Antibody variants against flagellar protein FlgN

The target is flagellar protein FlgN: MLIEILKEMQNKYQCIVEIERMTQEIGESLSRNDRTSVQLLLGMRQEVMDKADIHERNMNCLISALPPVEAAQVRDWSKGNDDYKPASPVAERLVERGRNFQFVRKRVIEMDRHISTRLAGKDSYYNR

The starting antibody Fv, with heavy (H:) and light (L:) chains each numbered sequentially, is: VH: EVQLVQSGAEVKKPGESLKISCKGSGYDFTLSRIGWVRQMPGKGLEWMGYINLLDSKTRYSEKFKVQVTISADKSISTAYLQWSSLKASDTAMYYCARSPFITLGIGPFDVWGQGTLVTVSS VL: DIVMTQTPLSLSVTPGQPASISCRSSQSLQTILGINLLHWYLQKPGQSPQLLIYEASNRASGVPDRFSGSGSGTDFTLKISRVEAEDVGVYYCMQTRSLTLTFGQGTKVEIK

Folding the sequences together gives this model.
Amino acid sequence: MLIEILKEMQNKYQCIVEIERMTQEIGESLSRNDRTSVQLLLGMRQEVMDKADIHERNMNCLISALPPVEAAQVRDWSKGNDDYKPASPVAERLVERGRNFQFVRKRVIEMDRHISTRLAGKDSYYNR
Amino acid sequence: EVQLVQSGAEVKKPGESLKISCKGSGYDFTLSRIGWVRQMPGKGLEWMGYINLLDSKTRYSEKFKVQVTISADKSISTAYLQWSSLKASDTAMYYCARSPFITLGIGPFDVWGQGTLVTVSS
Amino acid sequence: DIVMTQTPLSLSVTPGQPASISCRSSQSLQTILGINLLHWYLQKPGQSPQLLIYEASNRASGVPDRFSGSGSGTDFTLKISRVEAEDVGVYYCMQTRSLTLTFGQGTKVEIK
């Protein structure tokens, strides 16, 4: 059902926002050379990533129970794609949350790449 | 230069113990995982396990979980692979490899040791 | 464990011709962030493996641009646009999506 899909998407979104906050804190702790905080935050961030994976799997399971045409539409909406116009308030919220997720995801990836470059050392695969 | 240098080749008899080493240099050893990979003669690569040097926690392939012990001495930037009782079927090349940092997920093995050939025969 | 299946297991190529290696996984290797945790390695005869491609499509430092990776989810491809003699060896895909890492069986690339 679309409401339950939206609930999983909202939980996944909360996870990515928390991941962003933790990623920023990792970068700040690394700048202070606070290795204890970096270690703790990396572990905590991994736990939230694992939680997000559960919500992703739950959402995909719910979508797969839909008829094929509807499932394809809902997959597009959950990614923020509204080429098929959403016909209900719940579908409109799914598109909105999908777009918001994509914006945060892009920021997290960019931030993590900067941090990973600093962690990897001179001759790692990132430094070229 | 980032390097992993492994201990030399070993010739052992079944039932003997063995501990081989992998020394990292040129980077902050503790901001990495060190993995161990087995390659039997003429065969492909098999992941055995890794140690996360940030928290010293280990993870093993189910196949190898009770057969080997992975450990490290951070003070000398060295990881170890250890058998309590070798078998002839342990004859293989053993590589260590670095995953250089904790990313969003587990990173690739980007730097590899030269390998340690272990021969177990009567 | 995530099963990694490579095809073909052996490939004989005329120098200067393209080569293509497929890697399929039993589960999606894509994270919720859209990153595919699939990596390619080359083991040249008598050498340690070396990283070629990380995260499905990114060339590692120092890897020639004739190597390219593509794919997403469960299906991945390594391509060599023009095979050279120095490209002989065994190619492996490896996933790091799971906490238990797994390699493909390997694809031996030889020159005709």

All structures and binding outcomes here are computed predictions, and none comes from an experiment.

Problem: What happens on changing L:glycine 34 to glutamate in CDR-L1?

Solution: The variant far outperforms the starting design in silico and becomes the current lead. Glycine only grazes target Arg105, whereas glutamate lies against it, forms a salt bridge with it and hydrogen-bonds to target Gln102. Pairing an acid with this basic patch probably explains the gain.

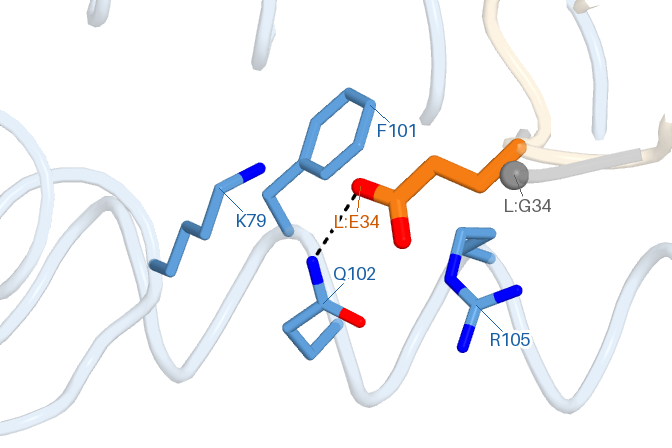
L:glycine 34 to glutamate, with the old residue gray, the new one orange and target Lys79, Phe101, Gln102 and Arg105 blue. Each close-up shows one of several predicted models, with close polar atoms joined by dashes; a bond that most other predictions lack is treated as absent in the text.

Problem: How does CDR-H3 respond to changing H:phenylalanine 101 to isoleucine and H:proline 108 to leucine?

Solution: The pair outperforms the current lead in silico and is carried forward. H:Ile101 gives up the ring's packing against target Leu42 and Leu119, while H:Leu108 meets target Tyr125 as proline does. Neighboring H:Ile102 gains contact with target Leu30 and a backbone hydrogen bond to Arg45. The loop may settle better, though neither replacement can be credited alone.

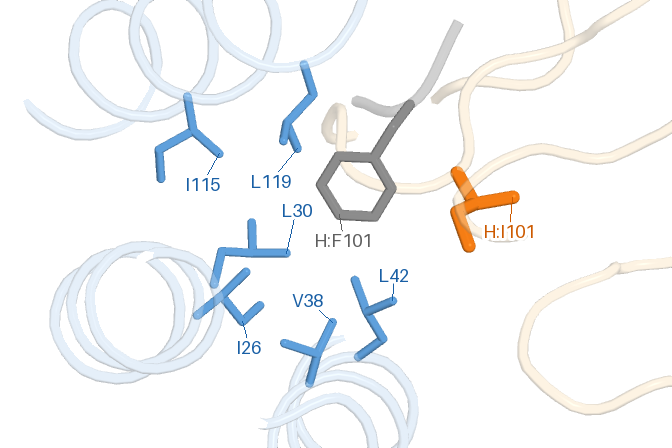
H:phenylalanine 101 to isoleucine, with target Leu30, Leu42 and Leu119.

Problem: What comes of changing L:isoleucine 32 to lysine and L:isoleucine 35 to phenylalanine in CDR-L1?

Solution: This variant underperforms by a wide margin in silico and is dropped. In the current lead, L:Ile32 rests on target Met49, Ala52 and Asp53, and L:Ile35 on target Ile109. The variant cannot be placed reliably on the target, so crowding by the longer or bulkier side chains is only a guess.

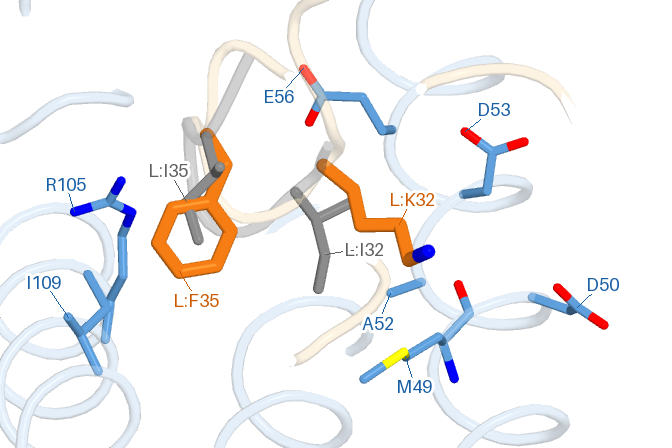
L:isoleucine 32 to lysine and L:isoleucine 35 to phenylalanine, with target Met49, Ala52, Asp53 and Ile109.

Problem: What is the effect of changing H:aspartate 110 to serine in CDR-H3?

Solution: Predicted performance is about level, and the current lead stays. Both side chains lie against target Tyr125, which suggests that this contact does not need a negative charge.

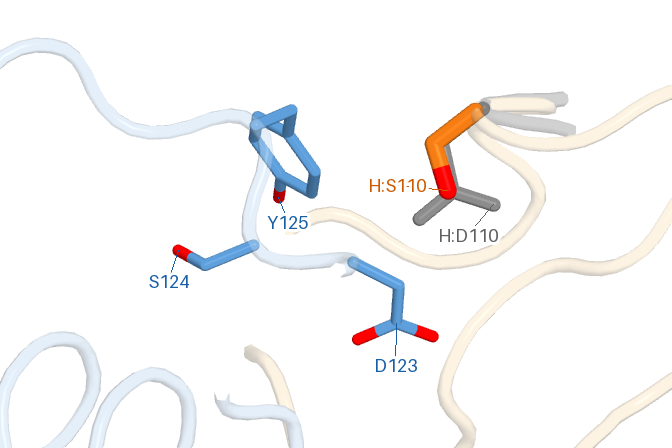
H:aspartate 110 to serine, with target Asp123, Ser124 and Tyr125.

Problem: How does changing H:proline 100 to tyrosine in CDR-H3 fare?

Solution: It roughly ties with the current lead in silico and is not kept. Proline only brushes target Tyr125, while tyrosine packs against target Ala120. However, H:Arg98 loses its hydrogen bond to that alanine's backbone, so gain and loss may cancel.

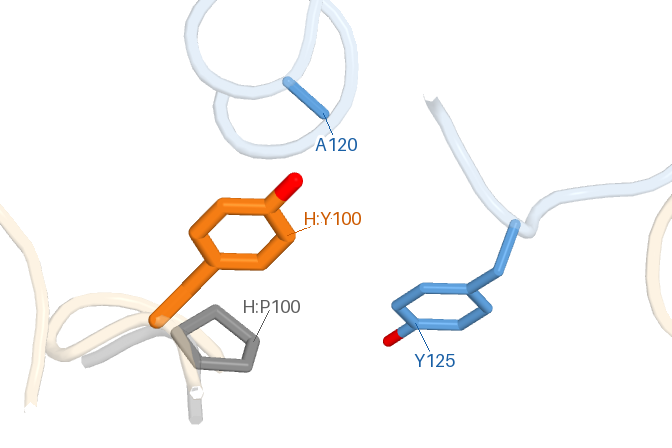
H:proline 100 to tyrosine, with target Ala120 and Tyr125.

Problem: What follows from changing L:arginine 97 to asparagine in CDR-L3?

Solution: The computed outcome hardly moves, so arginine stays. Its salt bridge to target Asp53 disappears, and asparagine finds no stable partner. Either the bridge contributes little, or accompanying shifts in heavy-chain packing make up for it.

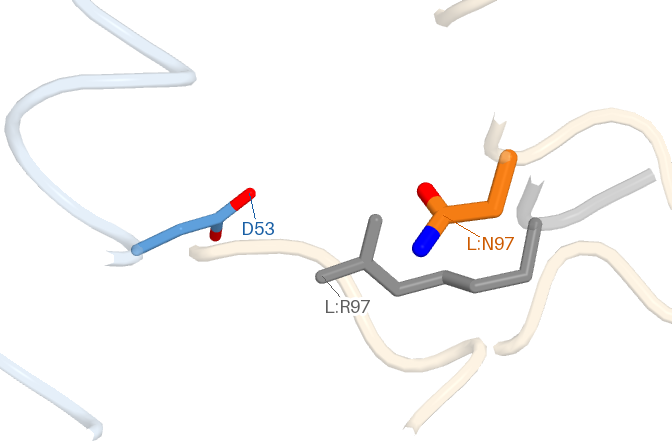
L:arginine 97 to asparagine, with target Asp53.

Problem: What about changing H:arginine 98 to proline in CDR-H3 and L:glutamate 55 to arginine in CDR-L2?

Solution: The variant is about even with the current lead in silico, and neither replacement is retained. Proline loses the hydrogen bond to the backbone of target Ala120. L:Glu55 only skims target Tyr126, and L:Arg55 only skims that ring and Tyr125. Neither position appears decisive here.

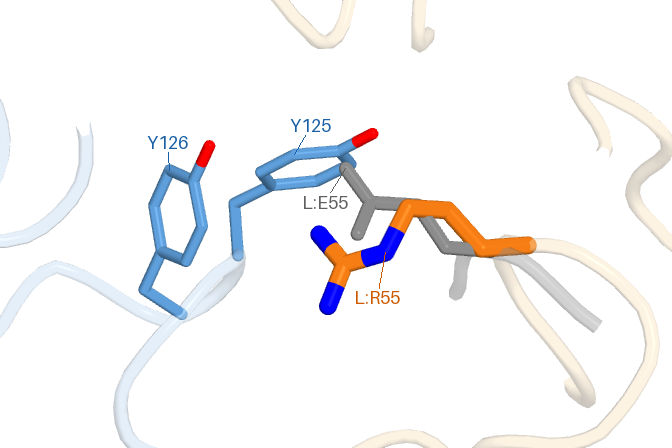
L:glutamate 55 to arginine, with target Tyr125 and Tyr126.

Problem: What results from changing H:leucine 31 to tryptophan in CDR-H1 and L:isoleucine 35 to leucine in CDR-L1?

Solution: The prediction is much the same, leaving the current lead in place. Tryptophan keeps leucine's contacts with target Leu30, Arg35 and Leu119 and adds Val38, while L:Leu35 still meets target Ile109. Both sites seem to accept another hydrophobic side chain, without evident benefit.

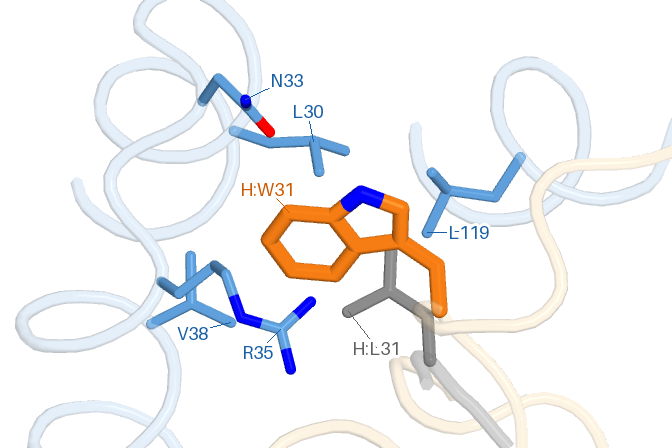
H:leucine 31 to tryptophan, with target Leu30, Arg35, Val38 and Leu119.

Problem: How does the design respond to changing H:leucine 54 to tyrosine in CDR-H2 and H:isoleucine 102 to glutamate in CDR-H3?

Solution: It heavily underperforms the current lead in silico, and the pair is discarded. H:Ile102 sits among target Leu30, Leu42, Ile115 and Leu119, whereas glutamate leaves them for Ser116 and a hydrogen bond to Tyr125. H:Tyr54 keeps target Gln39 but loses Arg35 and Val38. The cost of burying a charge in a nonpolar patch is a plausible cause, although the tyrosine may share the blame.

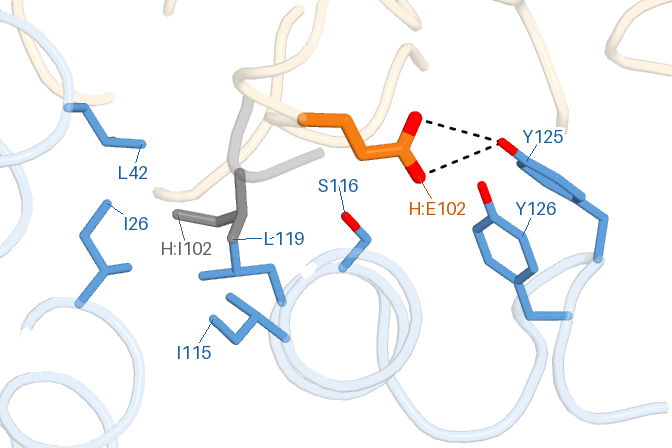
H:isoleucine 102 to glutamate, with target Leu42, Ile115, Ser116, Leu119 and Tyr125.

Problem: What does changing H:isoleucine 101 to leucine do in CDR-H3?

Solution: The two isomers perform about equally in silico, and isoleucine remains. Each makes only glancing contact with target Leu42, so the position of the branch probably matters little.

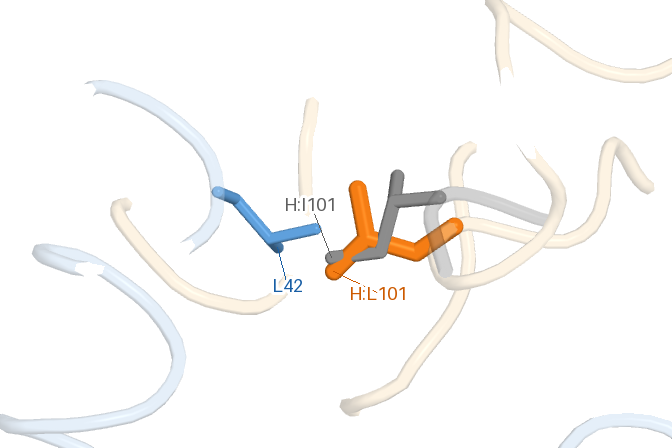
H:isoleucine 101 to leucine, with target Leu42.

Problem: What happens in CDR-H1 on changing H:threonine 30 to glutamate and H:leucine 31 to glutamine?

Solution: Together they underperform the current lead in silico and are set aside. H:Glu30 trades a hydrogen bond to target Arg35 for a salt bridge. H:Gln31 loses contact with that arginine but stays against target Leu30 and Leu119. A polar amide may suit those leucines less well than leucine or tryptophan does, but its effect is not isolated.

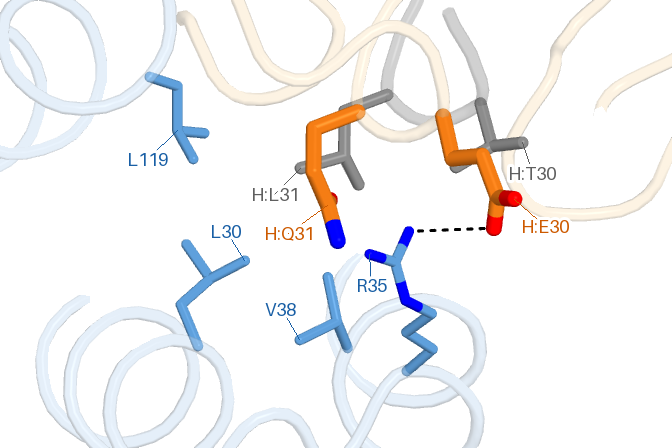
H:threonine 30 to glutamate and H:leucine 31 to glutamine, with target Leu30, Arg35, Val38 and Leu119.

Problem: How does changing L:isoleucine 32 to alanine in CDR-L1 turn out?

Solution: Alanine outperforms isoleucine in silico, making this variant the current lead. It lets go of target Met49, keeps Ala52 and Asp53, and adds Glu56 and a backbone hydrogen bond to Asp53. Nearby, L:Glu34 gains a backbone hydrogen bond to target Arg105. The smaller side chain probably lets the loop sit closer to the target helices.

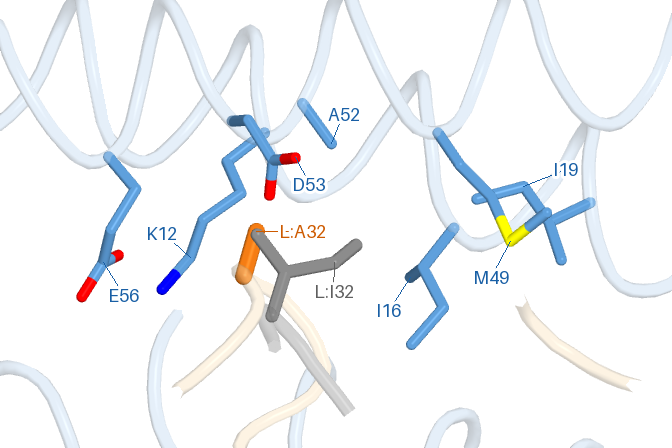
L:isoleucine 32 to alanine, with target Met49, Ala52, Asp53 and Glu56.

Problem: What is the result of changing L:alanine 32 to lysine in CDR-L1?

Solution: In silico, the variant underperforms severely, so alanine stays. Alanine fits against target Ala52, Asp53 and Glu56, but with lysine no dependable binding arrangement is predicted. Those acids might seem to invite a positive charge, yet the site may lack room for so long a side chain. Lysine could therefore also account for the earlier loss alongside L:Phe35.

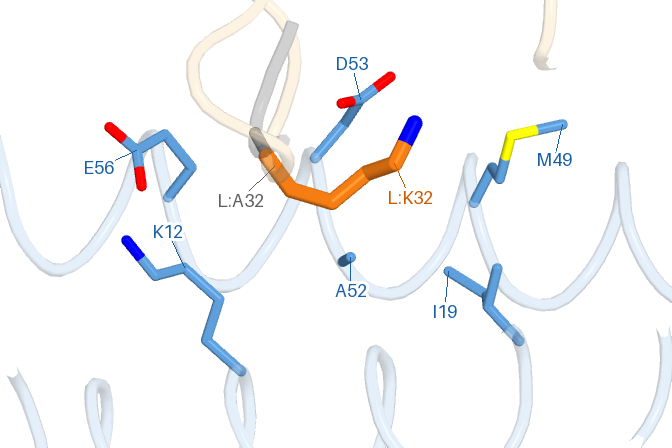
L:alanine 32 to lysine, with target Lys12, Ala52, Asp53 and Glu56.

Problem: What comes of changing H:leucine 104 to valine in CDR-H3 and L:leucine 33 to phenylalanine in CDR-L1?

Solution: The combination underperforms the current lead in silico and is not adopted. The shorter valine keeps target Met49 and Asp112 but loses Arg45, Val108 and Ile109. Phenylalanine keeps target Ile16 and adds Ile19 and Val108, while its neighbor L:Glu34 loses its salt bridge and backbone hydrogen bond to target Arg105. Reduced reach, a disturbed CDR-L1 or both could be responsible.

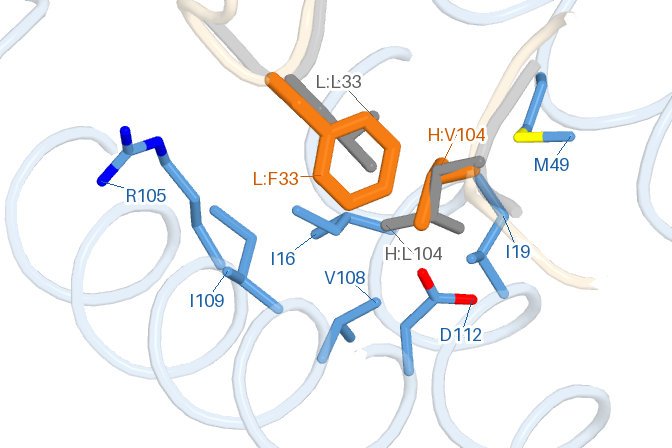
H:leucine 104 to valine and L:leucine 33 to phenylalanine, with target Ile16, Met49, Arg105, Val108 and Asp112.

Problem: How does changing L:tyrosine 54 to tryptophan in the framework fare?

Solution: It roughly matches the current lead in silico, and tyrosine is kept. Both rings lie against target Tyr125 and Tyr126. Tryptophan also reaches target Arg113 to no apparent advantage, suggesting that the smaller ring suffices.

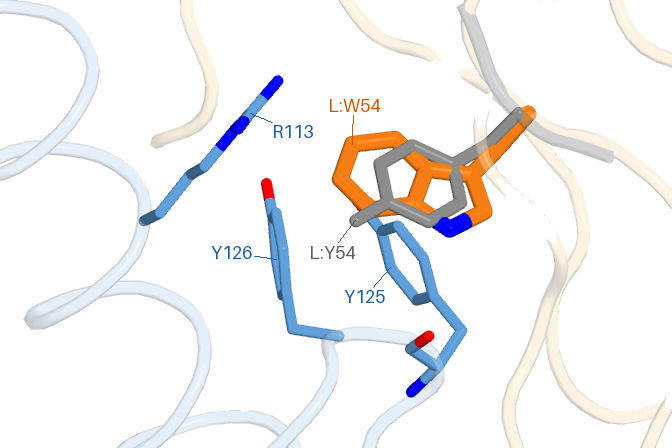
L:tyrosine 54 to tryptophan, with target Arg113, Tyr125 and Tyr126.

The best design overall carries H:Ile101, H:Leu108, L:Ala32 and L:Glu34, and far outperforms the start in silico. Its sequence is: VH: EVQLVQSGAEVKKPGESLKISCKGSGYDFTLSRIGWVRQMPGKGLEWMGYINLLDSKTRYSEKFKVQVTISADKSISTAYLQWSSLKASDTAMYYCARSPIITLGIGLFDVWGQGTLVTVSS VL: DIVMTQTPLSLSVTPGQPASISCRSSQSLQTALEINLLHWYLQKPGQSPQLLIYEASNRASGVPDRFSGSGSGTDFTLKISRVEAEDVGVYYCMQTRSLTLTFGQGTKVEIK

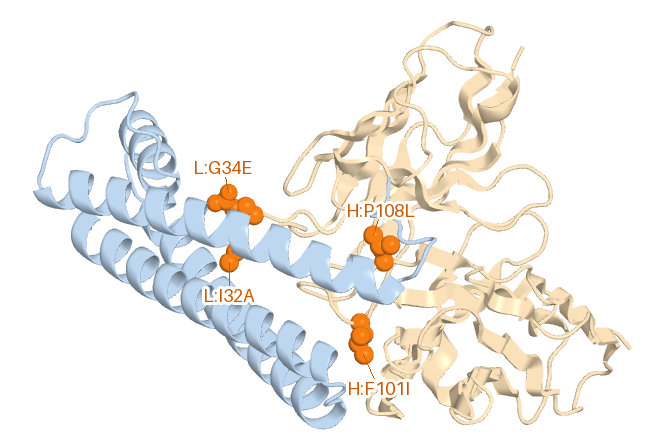
The whole final complex, with the target pale blue, the binder pale orange and side chains that differ from the start as orange spheres.

Against FlgN, the predictions favor a hydrophobic center supplied by CDR-H3. H:Ile102 sits among target Ile26, Leu30, Leu42, Ile115 and Leu119, and H:Leu104 reaches across target Met49, Val108 and Ile109. They also favor a nonpolar side chain in the place of H:Leu31, and H:Ile101 with H:Leu108 as a pair. In CDR-L1, the clearest preferences are for acidic L:Glu34, which bridges to target Arg105 and Lys79 in the final model, and small L:Ala32 against target Ala52 and Asp53. At the edge, either L:Tyr54 or L:Trp54 can cover target Tyr125 and Tyr126.

The predictions disfavor lysine in place of L:Ala32. With less certainty, because the replacements come in pairs, they argue against charging H:Ile102, making H:Leu31 polar, shortening H:Leu104, or putting aromatic rings in place of H:Leu54 and L:Leu33. An added contact or salt bridge does not by itself ensure better predicted binding.